# Nanobody mutations against a NifU family protein

The target was a NifU family protein from Bacteria candidate phyla: MATQAALDHALDELRPGFQADGFEIHVASIEAGDVVVVRIQHRPDACEECLIPDDMLTAMLETVMRRVAPEVAAVALEHETIDG

The starting binder was this nanobody, numbered sequentially along its chain: QVQLVESGGGLVQPGGSLRLSCAASGFTFSDADMNWYRQVPGQGLEWVTSILDDGTTQYADSVKGRFTVSRDNPKSTVSLQMNSLKPEDTGVYYCMALDPYPEMSFHWGQGTQVTVSS

The two are predicted to dock like this:
């Protein structure tokens, strides 16, 4: 399995688009069974309607992760509200 | 304009076969990684298989040995041969492209229904 840092780096091309809409994304952990946990942090002014449904987002993130780590079995999303 | 169109779905008995096709237009097909996902009733999207731009294939454990993905870059098509079908393979099958250039983007088809039932 690739390192957490390497998996987080795989998000670099997507990160600016999320940030523009008021979201921060990062790999929070790698769990048993090769599940990669991605945390989506919602800023107070986030464009909530801009965020695609979780099942589609999970599929897209899984595809991105498998480019660098083919063994990734799934992505799990964690949503969090932050103050800024 | 980007378009992905799935076809080949239908009703089949357990143990039967189907061949799905996904016709692509509006992007550089040969640069893209192509993916099949399925929507299983009562569940979210489940990854089925991928075929990368270099032809490398990846399969979910549940379909290994039964499904074969292939691509035809001159015709901008990806195909999924599904053999030994089971009722649990029932779902709406979606083609999805990860298009890396000029900016990474994702393209989804409309889906095609596969029903495996006696």
């Amino acid at each position: 399995m690739a390192t957490q840092a390497a998996l987080d780096h795989a998000l670099d091309e997507l990160r600016p688009g999320f940030q523009a809409d008021g979201f921060e994304i990062h790999v929070a952990s790698i769990e048993a069974g090769d599940v990669v946990v991605v945390r989506i942090q919602h800023r107070p002014d986030a464009c909530e309607e801009c965020l695609i449904p979780d099942d589609m987002l999970t599929a897209m993130l899984e595809t991105v992760m498998r480019r660098v780590a083919p063994e990734v079995a799934a992505v799990a999303l964690e949503h969090e509200t932050i103050d800024g | 304009q980007v378009q992905l169109v799935e076809s080949g779905g239908g009703l089949v008995q357990p143990g039967g076969s189907l061949r799905l096709s996904c016709a692509a237009s509006g992007f550089t097909f040969s640069d893209a990684d192509m993916n099949w996902y399925r929507q299983v009733p009562g569940q979210g999207l489940e990854w089925v298989t991928s075929i990368l731009d270099d032809g490398t294939t990846q399969y979910a454990d549940s379909v290994k040995g039964r499904f074969t993905v292939s691509r035809d870059n001159p015709k901008s098509t990806v195909s999924l041969q599904m053999n030994s079908l089971k009722p649990e393979d029932t779902g709406v099958y979606y083609c999805m492209a990860l298009d890396p250039y000029p900016e990474m983007s994702f393209h989804w088809g409309q889906g095609t229904q596969v029903t495996v039932s006696s």

All structures and effects on binding described here were computed, not measured, and are plausible estimates at best.

## CDR3 and CDR1

Step 1 changed binder Ser105 to Lys, and binding was predicted to be weaker than for the starting design, the first incumbent. This CDR3 serine had no lasting contact with the target, and the lysine variant could not be placed reliably, so the contacts did not explain the loss.

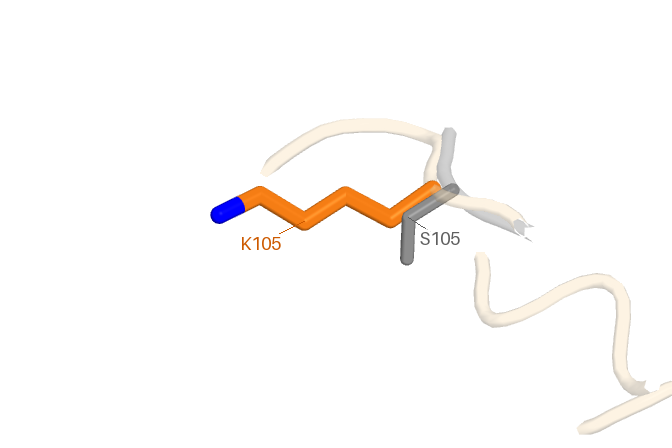
Ser105 to Lys, with the old side chain gray and the new one orange; target residues, blue in close-ups, are too distant to appear here. These views use one predicted model apiece and draw its polar contacts as dashes; the text goes by what most predictions agree on, which may be fewer bonds.

Step 2 combined Met96 to Asn, Leu98 to His and Met104 to Leu, and modelled binding deteriorated sharply. In the incumbent, Met96 rested on target Thr63, Leu98 on target Thr63, Val64 and Arg67, and Met104 on target Glu13 and Leu14. The variant's position was uncertain. Polar side chains at 96 and 98 may have suited this helical surface poorly, but no single mutation could be blamed.

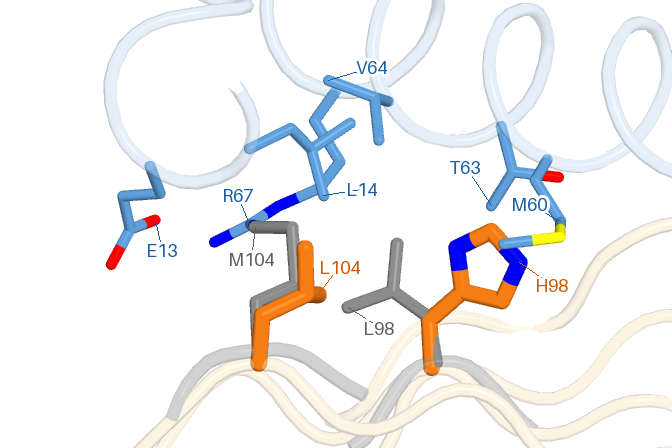
Met104 to Leu and Leu98 to His, overlaid on the earlier pose, with target Glu13, Leu14, Met60, Thr63, Val64 and Arg67.

Step 3, Asp33 to Glu in CDR1, had a strongly unfavorable predicted effect. Asp33 only grazed target Arg67, and the variant gave no dependable complex. Glutamate keeps the charge and adds a methylene, so length may have mattered, although so faint a contact hardly accounted for the size of the loss.

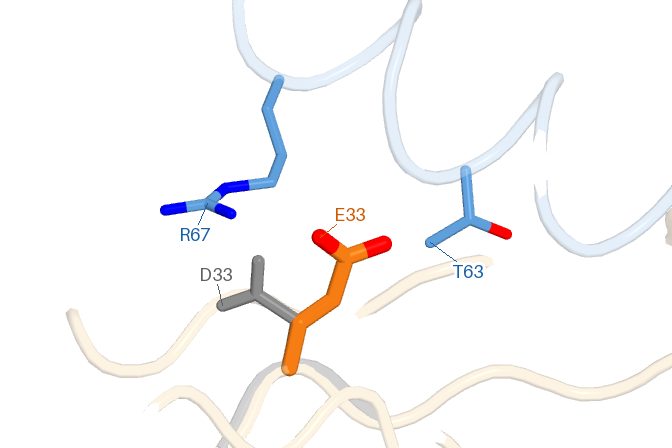
Asp33 to Glu, overlaid on the earlier pose, with target Thr63 and Arg67.

In step 4, the Leu98 to Asp variant's affinity was estimated to be far below the incumbent's. Leucine had supplied a nonpolar surface against target Thr63, Val64 and Arg67, while the aspartate's contacts could not be established. Despite the nearby arginine, a short carboxylate was probably costly to strip of water here.

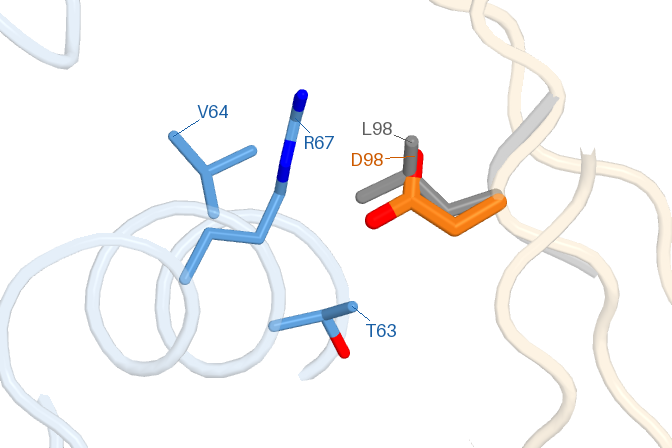
Leu98 to Asp, superposed on the earlier pose, with target Thr63, Val64 and Arg67.

Introducing Leu98 to Ile in step 5 was expected to weaken binding greatly. No trustworthy arrangement replaced the leucine's fit against target Thr63, Val64 and Arg67. Isoleucine is just as large and similarly nonpolar but branches closer to the backbone, which suggested that shape mattered as well as hydrophobicity.

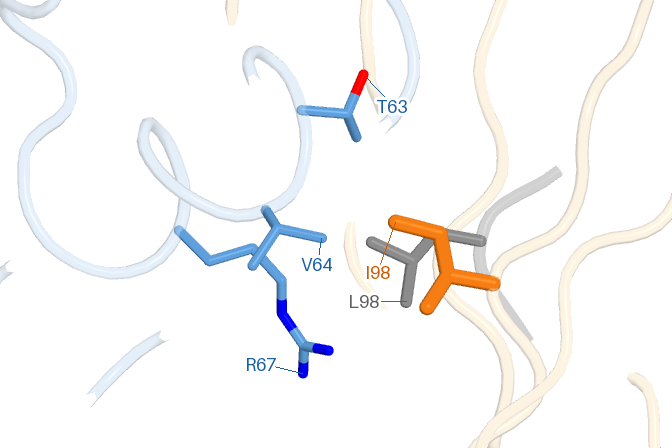
Leu98 to Ile beside target Thr63, Val64 and Arg67.

Binding after step 6, Met104 to Ala, was predicted to be weaker. The methionine had reached from CDR3 to target Glu13 and Leu14. A lone methyl group presumably could not span that distance, though the variant's placement was too uncertain to show it.

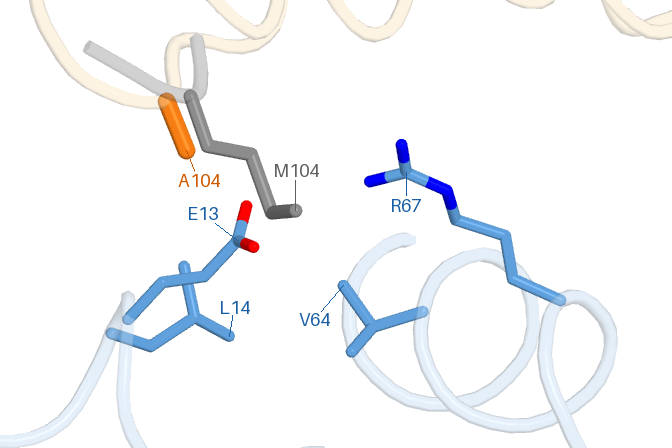
Met104 to Ala with target Glu13, Leu14, Val64 and Arg67.

For the step 7 variant, carrying Asp33 to Ser, Asn35 to Arg and Leu98 to Tyr, computed binding deteriorated severely. Binder Asp33 and Asn35 had brushed target Arg67 and Thr63 respectively, both also partners of binder Leu98. The new complex was poorly defined. Two larger side chains may have crowded this patch, and the added positive charge may have repelled target Arg67, but these effects could not be separated.

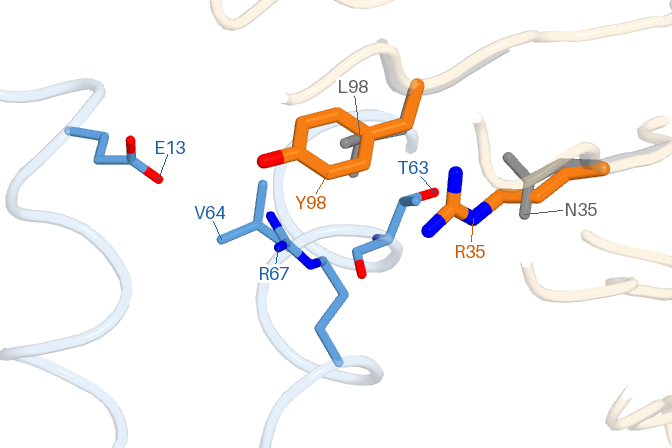
Leu98 to Tyr and Asn35 to Arg, overlaid on the earlier pose, with target Glu13, Thr63, Val64 and Arg67.

Step 8, Leu98 to Glu, was computed to be unfavorable for binding. A charge again replaced the nonpolar side chain lying on target Thr63, Val64 and Arg67, and the binder's position became unclear. The penalty was smaller than with aspartate, perhaps because a longer chain can carry its charge toward solvent.

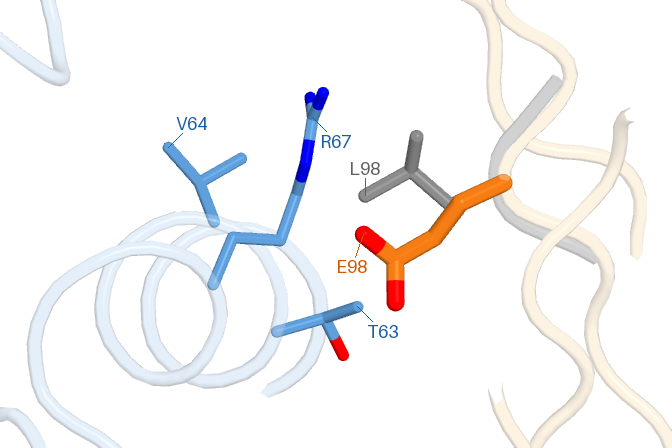
Leu98 to Glu, superposed on the earlier pose, with target Thr63, Val64 and Arg67.

Step 9 changed Phe106 to Trp, and estimated affinity fell far below the incumbent's. The phenyl ring had sat among target Leu14, Met60 and Val64, a hydrophobic patch formed by two helices. The larger indole may not have fitted there, although no reliable structure emerged to confirm this.

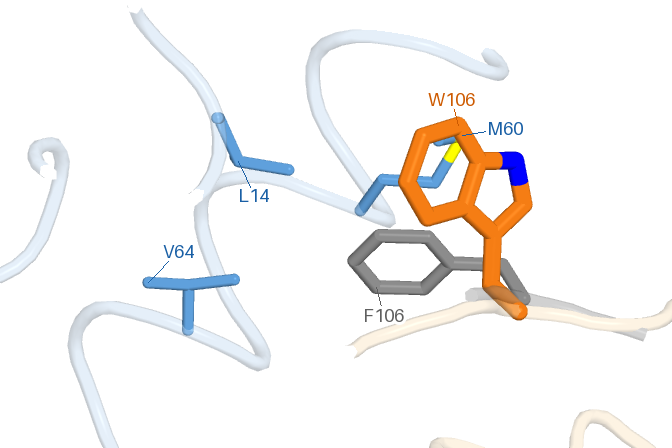
Phe106 to Trp, overlaid on the earlier pose, with target Leu14, Met60 and Val64.

With Asp33 to Ser introduced alone in step 10, binding was expected to weaken. The mutation removed a negative charge from the fringe of target Arg67 and left the binding mode in doubt. Together with the glutamate result, this suggested that position 33 benefited from both the charge and the short reach of aspartate.

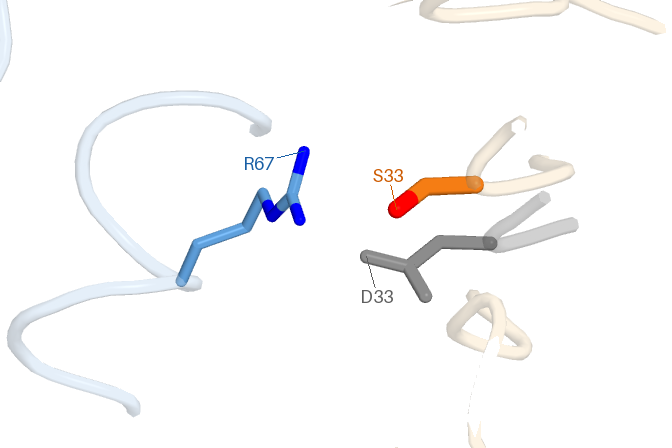
Asp33 to Ser beside target Arg67.

Step 11 brought together Asp33 to Asn, Leu98 to Phe and Phe106 to Leu, after which predicted binding was much weaker. The variant, which could not be positioned with confidence, lacked both the charge near target Arg67 and the ring against target Leu14, Met60 and Val64. Either loss could have masked whatever phenylalanine did at 98. The starting design remained the incumbent, with no mutation carried forward.

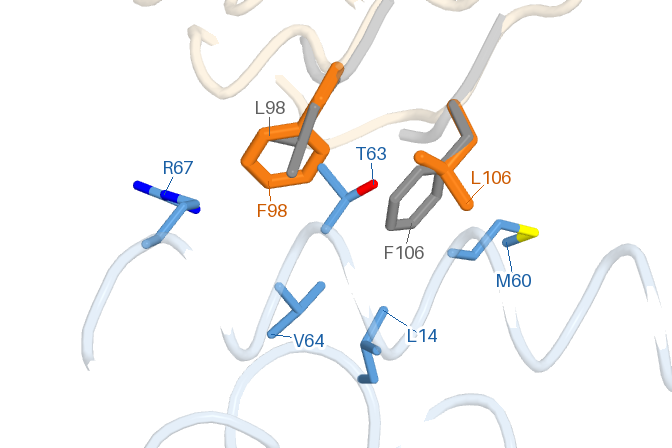
Phe106 to Leu and Leu98 to Phe, overlaid on the earlier pose, with target Leu14, Met60, Thr63, Val64 and Arg67.

## CDR2 beside target Arg66 and Pro70

For the Gln58 to Leu variant in step 12, modelled binding improved greatly. Glutamine had only skimmed target Arg66 and Pro70, whereas leucine settled against both. A proline ring and the aliphatic stem of an arginine offer nonpolar surface, which probably suited leucine better than an amide.

Contacts also appeared elsewhere. Binder Asn35 formed a hydrogen bond to target Thr63, binder Met96 reached target Ala59, and binder Phe106 added target Thr63 to its partners. Leu58 was kept, and this variant became the incumbent.

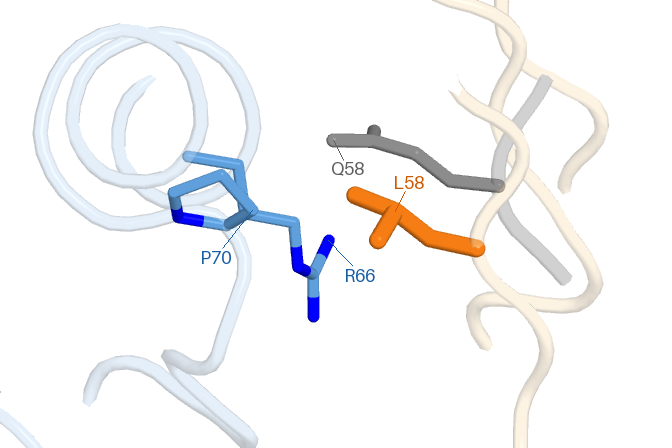
Gln58 to Leu with target Arg66 and Pro70.

## The loops facing the target helices

Step 13 combined Asn35 to Ser, Pro100 to Tyr and Phe106 to Val, with a strongly unfavorable predicted effect. Serine lost the hydrogen bond to target Thr63. Tyrosine made only glancing contact with target Thr63, Val64 and Arg67, the last of which proline had already grazed. Valine retained target Met60 but gave up target Leu14, Thr63 and Val64.

The binder also shifted. Its Asp33 met target Thr63, and its Leu52 and Asp53 engaged target Arg67, the aspartate through a salt bridge. Meanwhile binder Tyr37 lost its hydrogen bond to the backbone of target Ala59, and binder Leu45 and Met96 left target Met56 and Thr63 respectively. The new contacts apparently did not make up for the disturbed center.

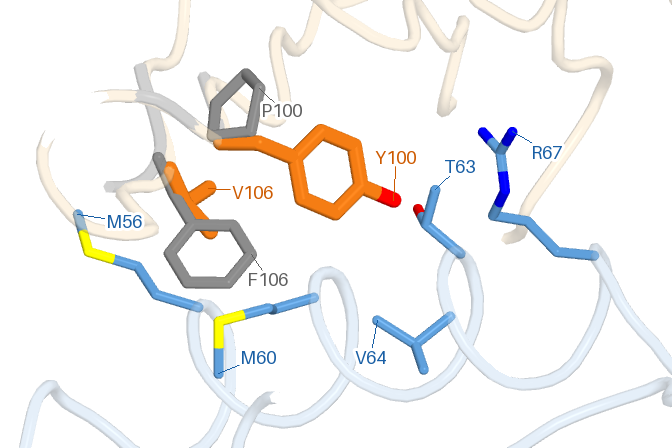
Phe106 to Val and Pro100 to Tyr, with the old binder overlaid on the new pose, beside target Met56, Met60, Thr63, Val64 and Arg67.

Step 14 changed Met96 to Tyr, Leu98 to Phe and Met104 to Phe, and affinity was estimated to be higher than the incumbent's. Tyr96 kept target Ala59 and Thr63 and added Met60. Phe98 covered target Thr63, Val64 and Arg67, as leucine had. Phe104 lay against target Glu13, Leu14 and Val64, of which the incumbent's methionine held only Leu14.

Target Arg67 also gained a salt bridge with binder Asp53 and closer contact with binder Pro100, while framework Leu45 and Trp108 lost target Met56. Broad, rigid rings plausibly covered the helices more fully than the aliphatic chains had, but the credit belonged to the set. All three mutations were carried forward.

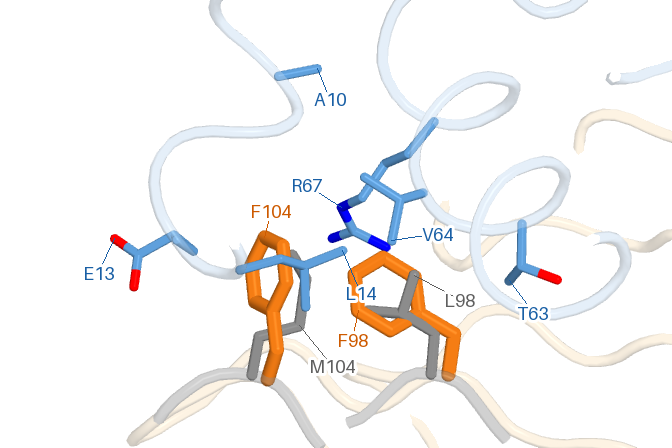
Leu98 to Phe and Met104 to Phe with target Ala10, Glu13, Leu14, Thr63, Val64 and Arg67.

Introducing Glu103 to Pro in step 15 was expected to weaken binding greatly. Neither residue held a steady contact with the target. Nearby, however, binder Phe98 lost target Arg67 and binder Phe106 lost target Val64, although framework Trp108 regained target Met56. Proline restricts the backbone and may have reshaped the loop that presented these rings.

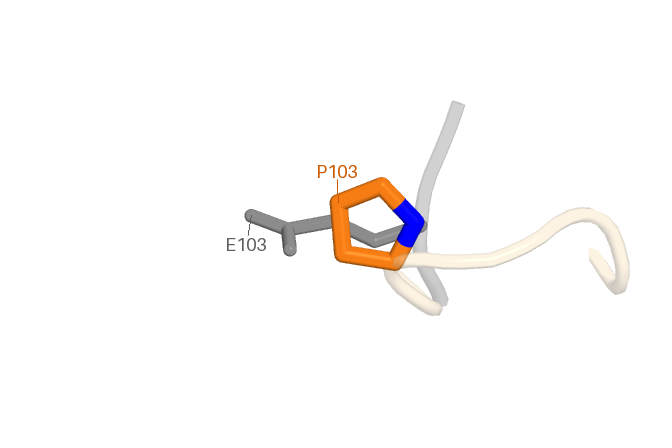
Glu103 to Pro, with the old binder overlaid on the new pose and no target residue near enough to draw.

Binding after step 16, Phe104 to Ala, was predicted to be much weaker. The ring's contacts with target Glu13, Leu14 and Val64 shrank to a light touch on Glu13, and binder Asp33 no longer rested against target Arg67. Alanine had now fallen short of both methionine and phenylalanine, suggesting that this position needed nonpolar bulk.

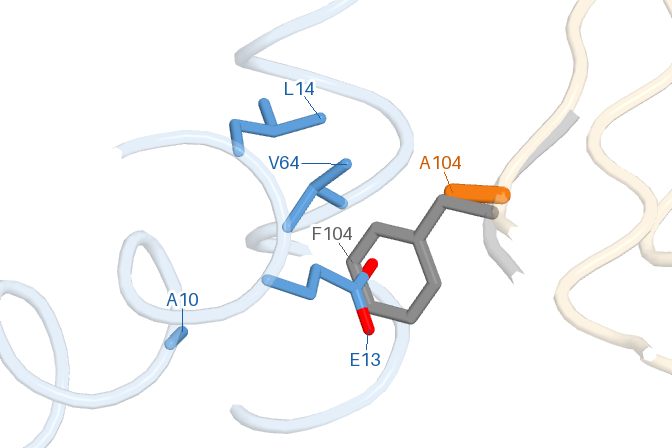
Phe104 to Ala with target Ala10, Glu13, Leu14 and Val64.

## The rim at target Pro70

For the Leu58 to Val variant in step 17, computed binding improved. Valine kept the contact with target Pro70 and let go of target Arg66, while binder Thr56 also came to rest on that proline. Since both leucine and valine were favored, nonpolar contact with target Pro70 seemed the common benefit, and the smaller residue may have let CDR2 approach more closely. The Val58 variant became the incumbent.

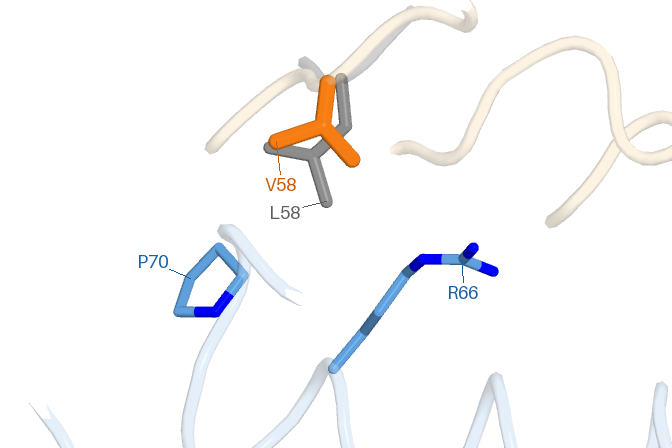
Leu58 to Val with target Arg66 and Pro70.

## Around target Met60 and Arg67

Step 18, Phe106 to Met, was predicted to be highly unfavorable. The ring had contacted target Leu14, Met60, Thr63 and Val64, and without it the binder could not be placed reliably. As both flexible methionine and bulky tryptophan fared badly, the site probably favored the particular size and flat shape of phenylalanine.

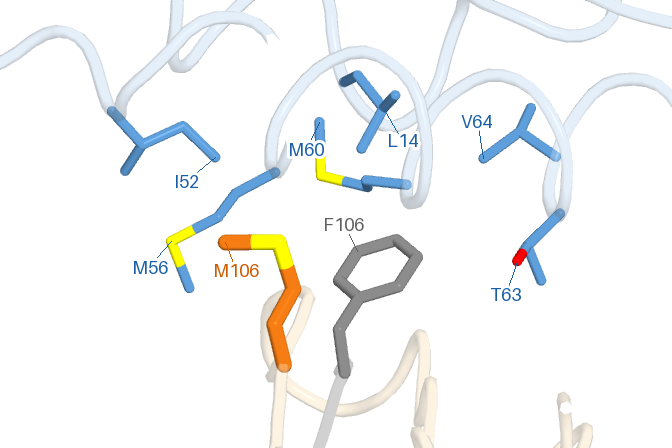
Phe106 to Met with target Leu14, Ile52, Met56, Met60, Thr63 and Val64.

In step 19, the Asp33 to Tyr variant's affinity was estimated to be far lower than the incumbent's. By then Asp33 both lay against target Arg67 and formed a salt bridge with it. The tyrosine's contacts were uncertain, but a neutral ring could not preserve that ion pair, in keeping with a preference for a short acidic residue.

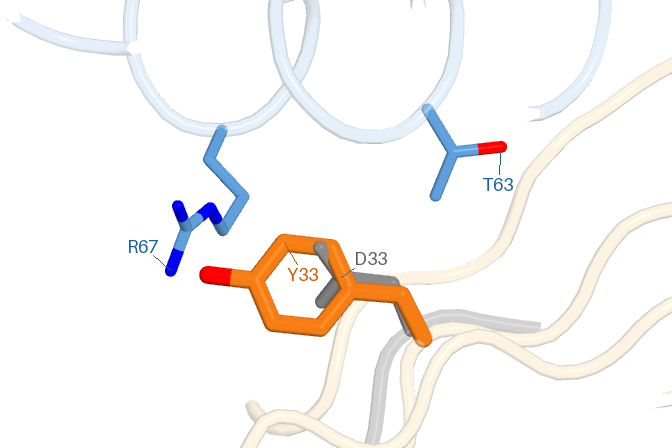
Asp33 to Tyr with target Thr63 and Arg67.

## The whole interface

The best design overall came from step 17: QVQLVESGGGLVQPGGSLRLSCAASGFTFSDADMNWYRQVPGQGLEWVTSILDDGTTVYADSVKGRFTVSRDNPKSTVSLQMNSLKPEDTGVYYCYAFDPYPEFSFHWGQGTQVTVSS

It differed from the start by Gln58 to Val, Met96 to Tyr, Leu98 to Phe and Met104 to Phe. Its predicted binding was far better than the starting design's, and its interface was modelled with confidence.

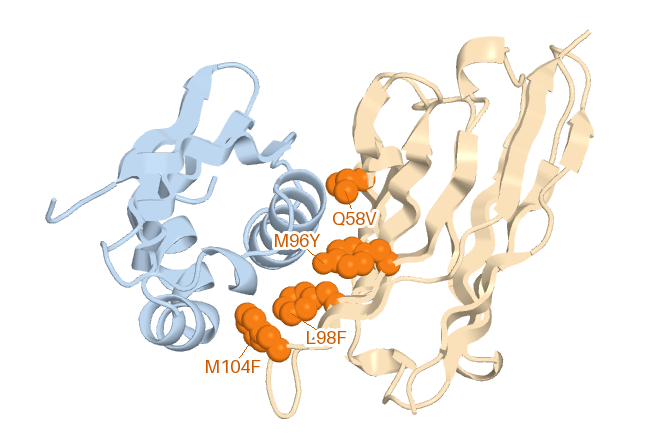
The final complex, with the target pale blue, the binder pale orange and the side chains that differ from the start as orange spheres.

The predictions favored an aromatic CDR3 spread over target Leu14 and the helix face bearing Ala59, Met60, Thr63 and Val64. Binder position 106 did best with phenylalanine, and 104 with a large nonpolar side chain. Tyr96 and Phe98 were favored as a set with Phe104, and in the final model the tyrosine also formed a hydrogen bond to the backbone of target Met60.

Around this core, the favored design met target Arg67 with salt bridges from binder Asp33 and Asp53 and a backbone hydrogen bond from binder Asp31. Binder Asn35 formed a hydrogen bond to target Thr63, and a compact nonpolar residue at 58 covered target Pro70 alongside binder Leu52 and Thr56. Framework Tyr37, Leu45, Trp47 and Trp108 also lined the helix but were never varied.

The predictions argued against acidic residues or isoleucine at 98, alanine at 104, and every tested replacement of Asp33 or Phe106, even conservative ones. They also disfavored proline at 103 and lysine at 105, so CDR3 positions without steady target contacts were not necessarily free to change.